# Reviewing a minibinder against a bdelloid DUF753 protein

The surface under review comprised a helix near the target's C-terminus and the neighbouring strands and loops. The target was a DUF753 domain-containing protein from bdelloid rotifers, and the binder was a helical chain of 66 residues. All structures and binding outcomes here were computed, not measured.

Target sequence: MCLASASAGWCYQCDSRNPRCGMQIDQTIGIDKTPCNGQCYTYLRKNILYRGCSWEHGFMTAQTTFTAVYEKDGLWLFCDTPLCNSNAAPIMDEILLSILNNP

Starting binder: NSPSMMELAREALEFAKELIKKNSKISKKELYEKLKEKFKDRADDPDVKALFASVAKMVKKLAKQQ

The starting binder had no reliable pose on the target and served as the first lead. Every substitution was in the binder, and each mutant was built on the current lead and compared with it.

## The binder's first and third helices

Probably, Ala9Gln, Leu51Gln and Leu62Ile left the binder holding the target less tightly. The first lay in helix 1 and the others in helix 3. Neither lead nor mutant docked convincingly, so contacts offered no explanation.

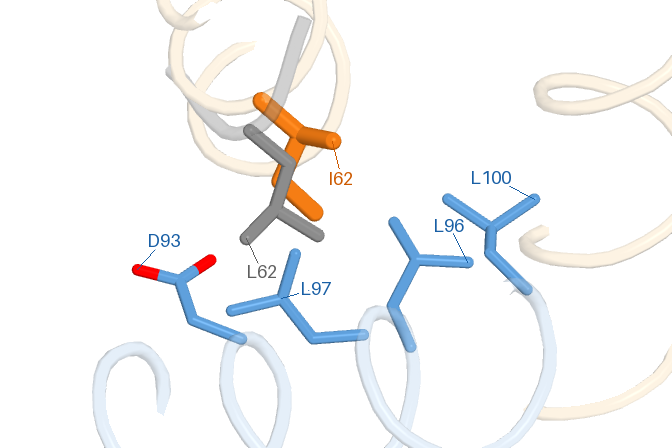
Leu62Ile near target Asp93, Leu96, Leu97 and Leu100, with the old binder laid onto the new pose; close-ups show old side chains in gray, new ones in orange and target residues in blue. Only one of the repeated predictions is pictured each time, with dashes for its possible hydrogen bonds; the text counts only contacts that most of the models share.

When it came to Ala9Leu, Arg10Leu and Lys17Met, predicted binding got worse. Making helix 1 more hydrophobic did not settle the pose.

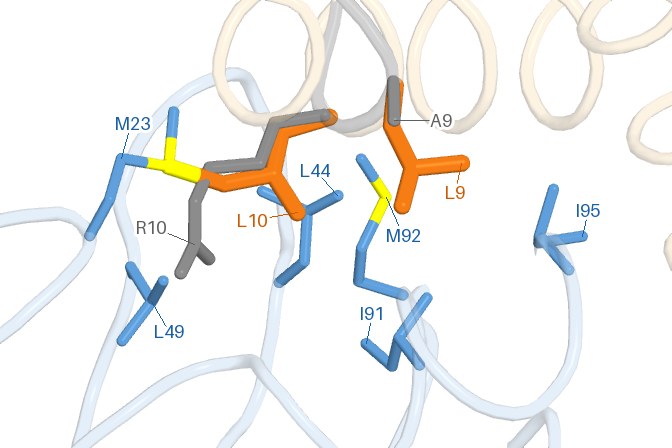
Arg10Leu and Ala9Leu near target Met23, Leu44, Leu49, Ile91, Met92 and Ile95, with the old binder laid onto the new pose.

The combination of Ser4Thr, Ala9Lys, Leu13Lys and Leu62Ser hurt modelled binding. It added two positive charges to helix 1 and removed two leucines, but the pose remained too uncertain to suggest a cause.

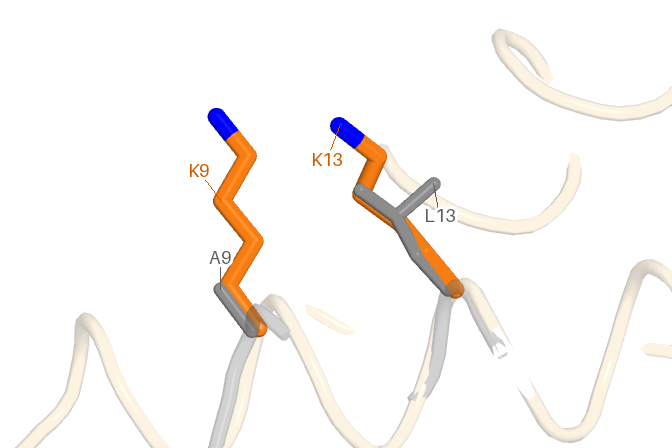
Leu13Lys and Ala9Lys, with the old binder laid onto the new pose and no target residue close enough to draw.

As a result of Met6Leu, Leu13Lys, Lys17Tyr and Ser54Gly, predicted affinity was lost. Glycine can loosen a helix, although no dependable interface emerged to support that reading.

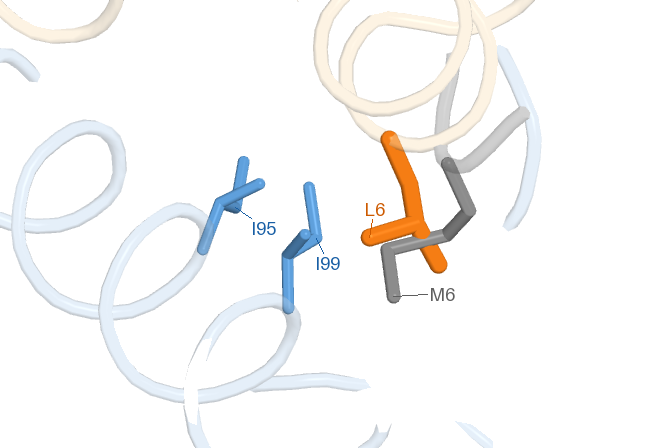
Met6Leu near target Ile95 and Ile99.

With Arg10Lys, Leu13Ile, Ser54Ala and Lys57Met, the binder was expected to bind less tightly. Its placement was again unresolved, and the starting design remained the current lead.

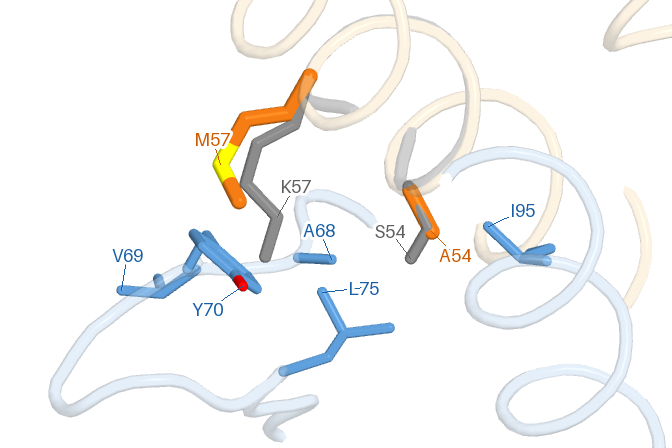
Ser54Ala and Lys57Met near target Ala68, Val69, Tyr70, Leu75 and Ile95, with the old binder laid onto the new pose.

## The target's Asn47 loop and C-terminal helix

Pro3Met and Pro46Glu probably made the binder hold the target more tightly, and both were carried forward. A credible pose appeared, yet the binder's Met3, in the opening loop, only grazed target Asn47, and its Glu46 in helix 3 made no lasting contact. Replacing the prolines may have let the backbone adjust, since direct contacts explained little.

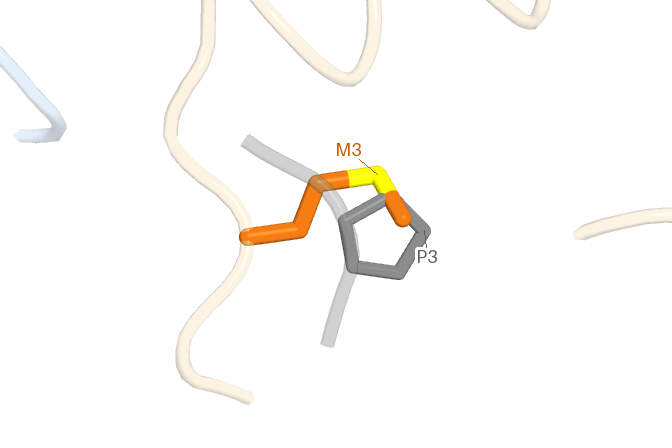
Pro3Met, with no target residue close enough to draw.

For Arg10Ile, Leu13Phe, Leu51Ile and Met58Ile, predicted binding got far worse. All four original residues had rested on the target's helix: Arg10 on Ile99, Leu13 on Ile99 and Leu100, Leu51 on Met92, and Met58 on Leu96, Leu97 and Leu100. The mutant had no reliable pose, suggesting that shape mattered as well as hydrophobicity.

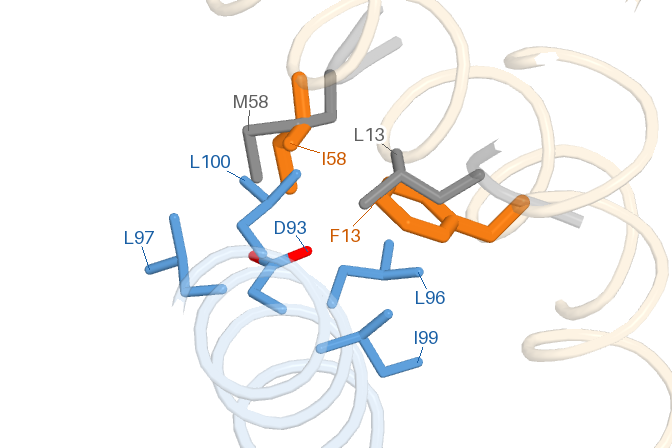
Met58Ile and Leu13Phe near target Asp93, Leu96, Leu97, Ile99 and Leu100.

The Met5Ile and Lys17Tyr pair was roughly neutral for modelled binding and was not kept. In helix 1, Ile5 retained methionine's contact with target Met92 and its backbone hydrogen bond to target Asn47, but no longer reached Leu44. Tyr17, like the lysine, only brushed target Leu100, with which the binder's Leu62 lost contact.

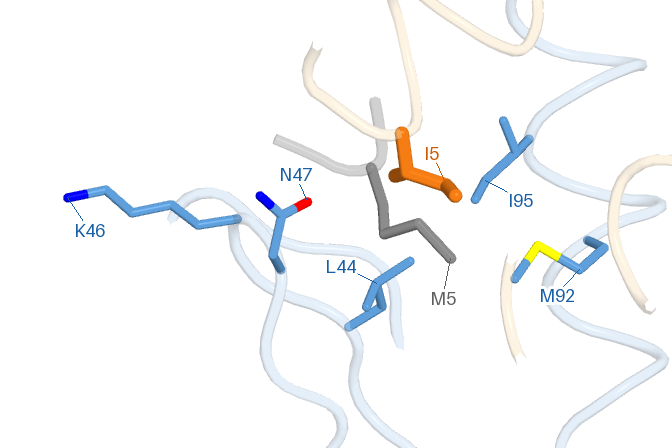
Met5Ile near target Leu44, Lys46, Asn47, Met92 and Ile95.

As a result of Leu13Phe and Arg42Lys, much predicted affinity was lost, along with any clear pose. The ring may have fitted poorly against target Ile99 and Leu100. Alternatively, lysine may not have reproduced the hydrogen bond from the binder's loop residue Arg42 to target Asn47.

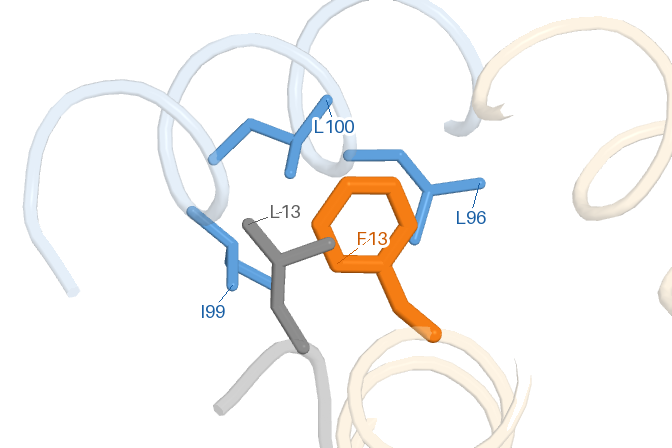
Leu13Phe near target Leu96, Ile99 and Leu100.

With Asn1Ala, Met5Ala and Leu13Thr, the binder was expected to bind far less tightly, and it no longer docked convincingly. Asn1 had made no persistent contact. The likelier cause was shrinking the two hydrophobic side chains that had covered target Leu44, Met92, Ile99 and Leu100.

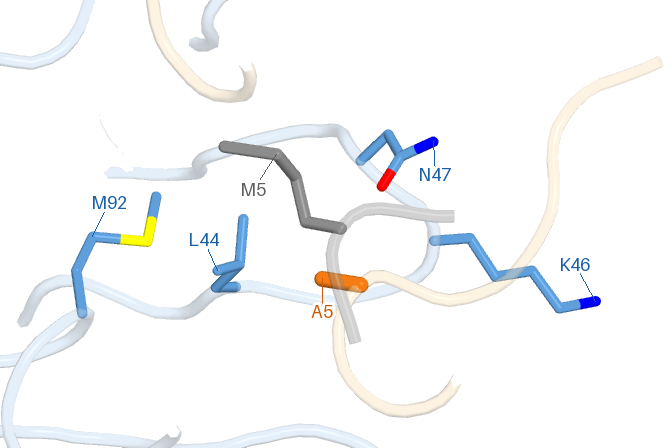
Met5Ala near target Leu44, Lys46, Asn47 and Met92.

## The surface around target Met23, Met92 and Leu96

Probably, Met5Phe, Asp47Leu and Met58Ile left the binder holding the target far more tightly, and this mutant became the current lead. The binder's Asp47, in helix 3, had touched target Met23 and hydrogen-bonded to its backbone. Leucine instead nestled among target Met23, Asn47, Ile48, Leu49 and Met92, a largely nonpolar group that plausibly suited it better than a charge. Phe5 lost the backbone hydrogen bond but added packing against target Asn47 and Ile95, while Ile58 kept only Leu96. No substitution could be credited alone.

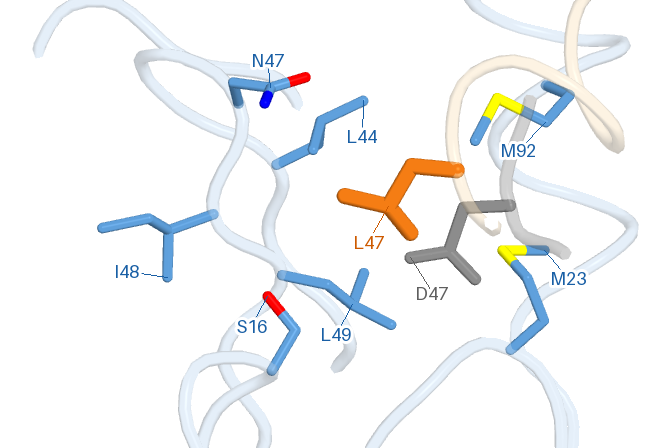
Asp47Leu among target Ser16, Met23, Leu44, Asn47, Ile48, Leu49 and Met92.

When it came to Arg10Gln and Leu47Gly, computed binding got far worse. Gln10 still lay against target Ile99, whereas Gly47 merely skimmed target Asn47 and Met92. This pointed to the missing leucine side chain as the main cost.

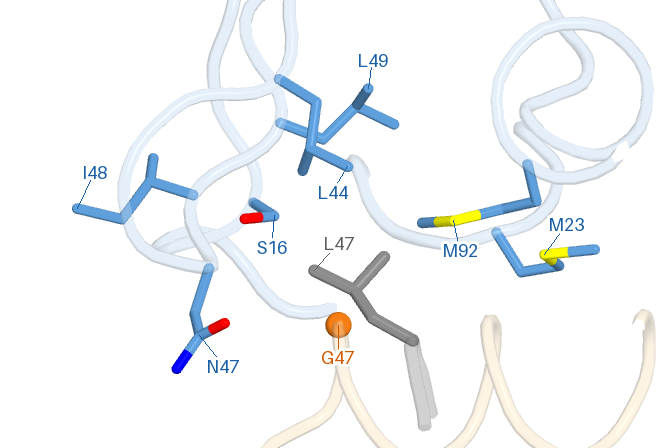
Leu47Gly among target Ser16, Met23, Leu44, Asn47, Ile48, Leu49 and Met92.

The set of Asp45Tyr, Leu51Pro, Lys57Tyr and Ile58Asn hurt predicted binding severely and left no credible pose. The loop residue Asp45 had hardly met the target. However, proline could have distorted helix 3 over target Met92 and Leu96, Tyr57 could not preserve the salt bridge to target Asp93, and Asn58 put a polar group where isoleucine had covered Leu96.

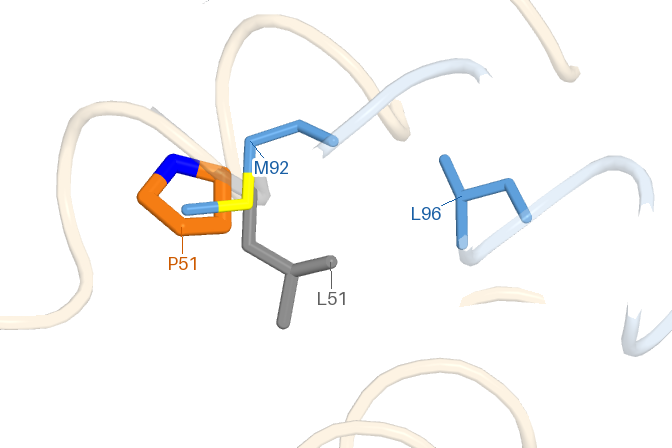
Leu51Pro near target Met92 and Leu96, with the mutant laid onto the earlier design's pose.

As a result of Leu13Ile and Ile58Leu, modelled affinity was lost. Ile13 kept target Ile99 and exchanged Leu100 for Leu96, while Leu58 added Leu100 to its Leu96 contact. Elsewhere, the binder's Ala50 and Ser54 came off target Met92, and its Leu51 came off Leu96. Swapping isomers had apparently disturbed the seating of helix 3.

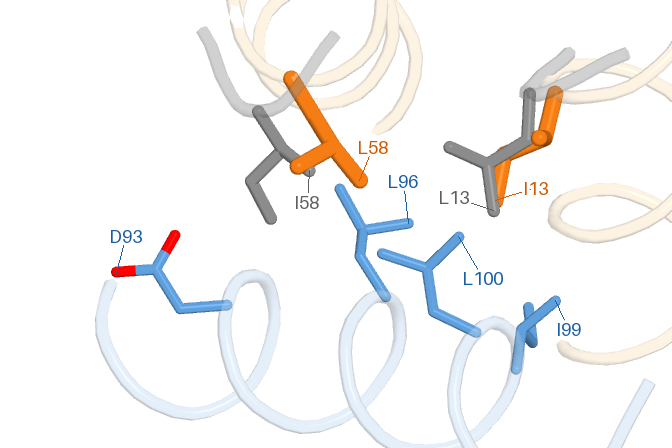
Leu13Ile and Ile58Leu near target Asp93, Leu96, Ile99 and Leu100.

With Phe5Thr, Asp45Leu, Leu51Tyr and Ile58Leu, the binder was expected to bind far less tightly, and its pose became unreliable. Threonine may have been too small and polar to replace the ring against target Leu44, Met92 and Ile95. Tyrosine may also have crowded the space Leu51 had occupied on target Met92 and Leu96.

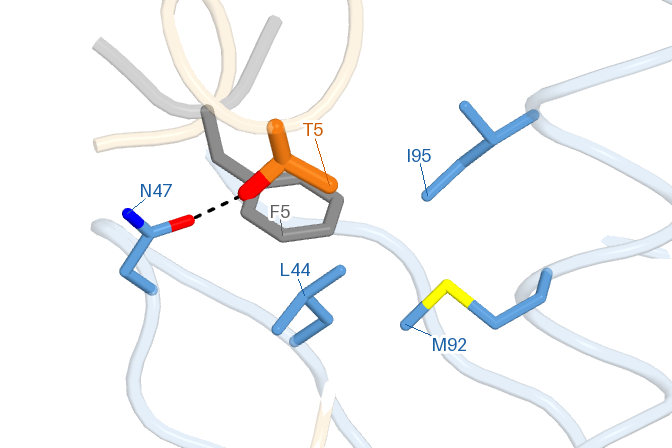
Phe5Thr near target Leu44, Asn47, Met92 and Ile95.

## Target Lys46, Asn47 and Asp93

Phe5Leu alone probably tightened binding, and it was carried forward. Leucine gave up target Met92 and Ile95 but kept Leu44 and Asn47, and its backbone hydrogen-bonded to Asn47 and to the backbone of target Lys46. The binder's Met3 also gained a backbone hydrogen bond to Asn47, while its Ser4 met Lys46 and its Glu46 met target Gly22. The smaller side chain seemed to let the binder's N-terminus settle against the loop.

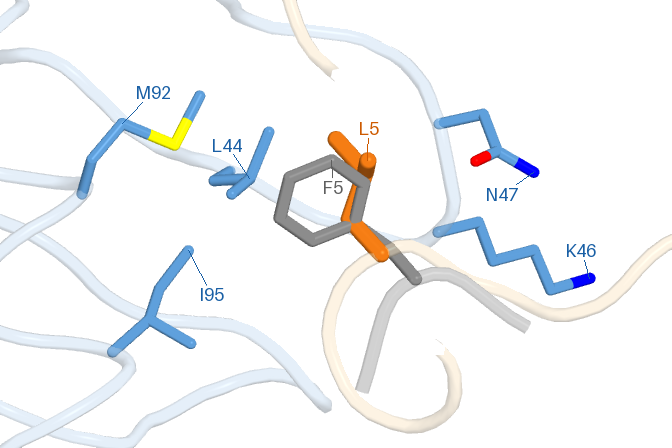
Phe5Leu near target Leu44, Lys46, Asn47, Met92 and Ile95.

For Asp45Asn and Lys57Arg, predicted binding stayed about where it was, and the current lead was retained. Neither residue at binder position 45 held a stable contact, and arginine preserved lysine's salt bridge to target Asp93.

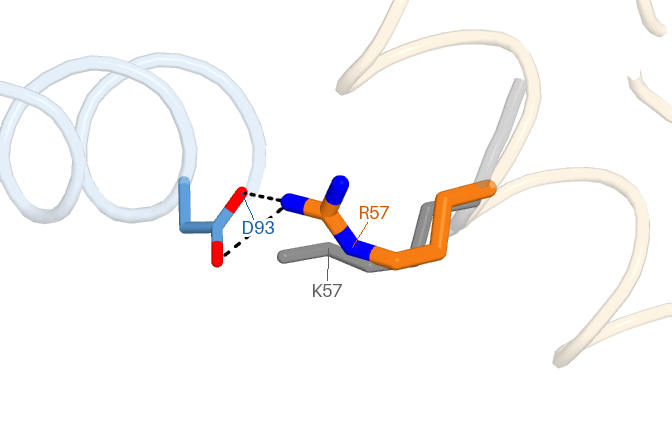
Lys57Arg beside target Asp93.

The combination of Leu5Ile, Ala50Gly, Val55Ala and Lys57Arg helped modelled binding and was kept. Ile5 retained leucine's packing and both hydrogen bonds while adding target Met92. In helix 3, Gly50 had less contact than alanine with target Met23 and Met92, Ala55 stayed on Leu96, and Arg57 still paired with Asp93.

The binder's Met6 gained target Tyr70 and its Ile58 gained Leu97, while its Met3 lost the bond to Asn47 and its Glu46 left Gly22 and Met23. The smaller residues may have allowed a better fit, but none of the four was tested alone.

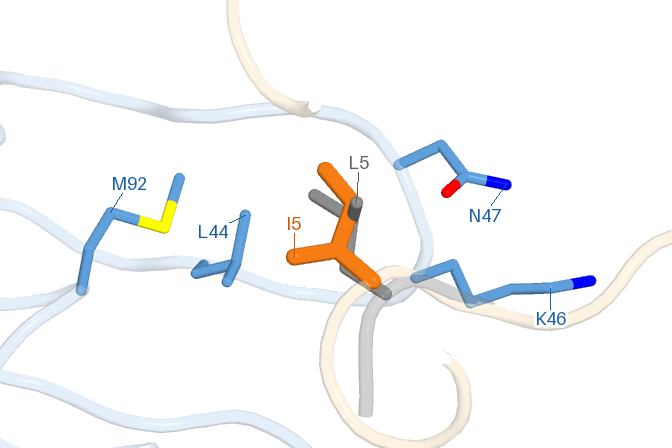
Leu5Ile near target Leu44, Lys46, Asn47 and Met92.

## The whole interface

That last mutant was the best overall, with a confidently modelled interface and far better predicted binding than the start. It carried Pro3Met, Met5Ile, Pro46Glu, Asp47Leu, Ala50Gly, Val55Ala, Lys57Arg and Met58Ile.

Final binder: NSMSIMELAREALEFAKELIKKNSKISKKELYEKLKEKFKDRADDELVKGLFASAARIVKKLAKQQ

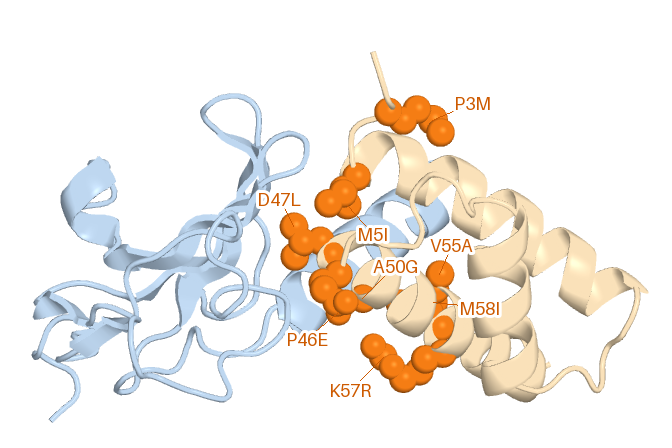
The final complex, with the target in pale blue, the binder in pale orange and side chains that differ from the start as orange spheres.

The predictions favored well-fitted aliphatic side chains along the target's hydrophobic helix. Binder Leu13, Leu51, Ala55, Ile58 and Leu62 together covered target Met92, Leu96, Leu97, Ile99 and Leu100. They also favored leucine at binder position 47, against target Met23, Ile48, Leu49 and Met92, and leucine or isoleucine at position 5, with its backbone bonded to the target's Lys46–Asn47 loop.

Polar contacts completed the preferred interface: binder Arg42 bonded to target Asn47, while Ser54 and either lysine or arginine at position 57 suited target Asp93. Designs fared worse in the predictions with alanine or threonine at binder position 5, glycine at 47, or replacements for Leu13 or Leu51, and better without the prolines at 3 and 46. These cautions came from combined substitutions, so each remained an inference.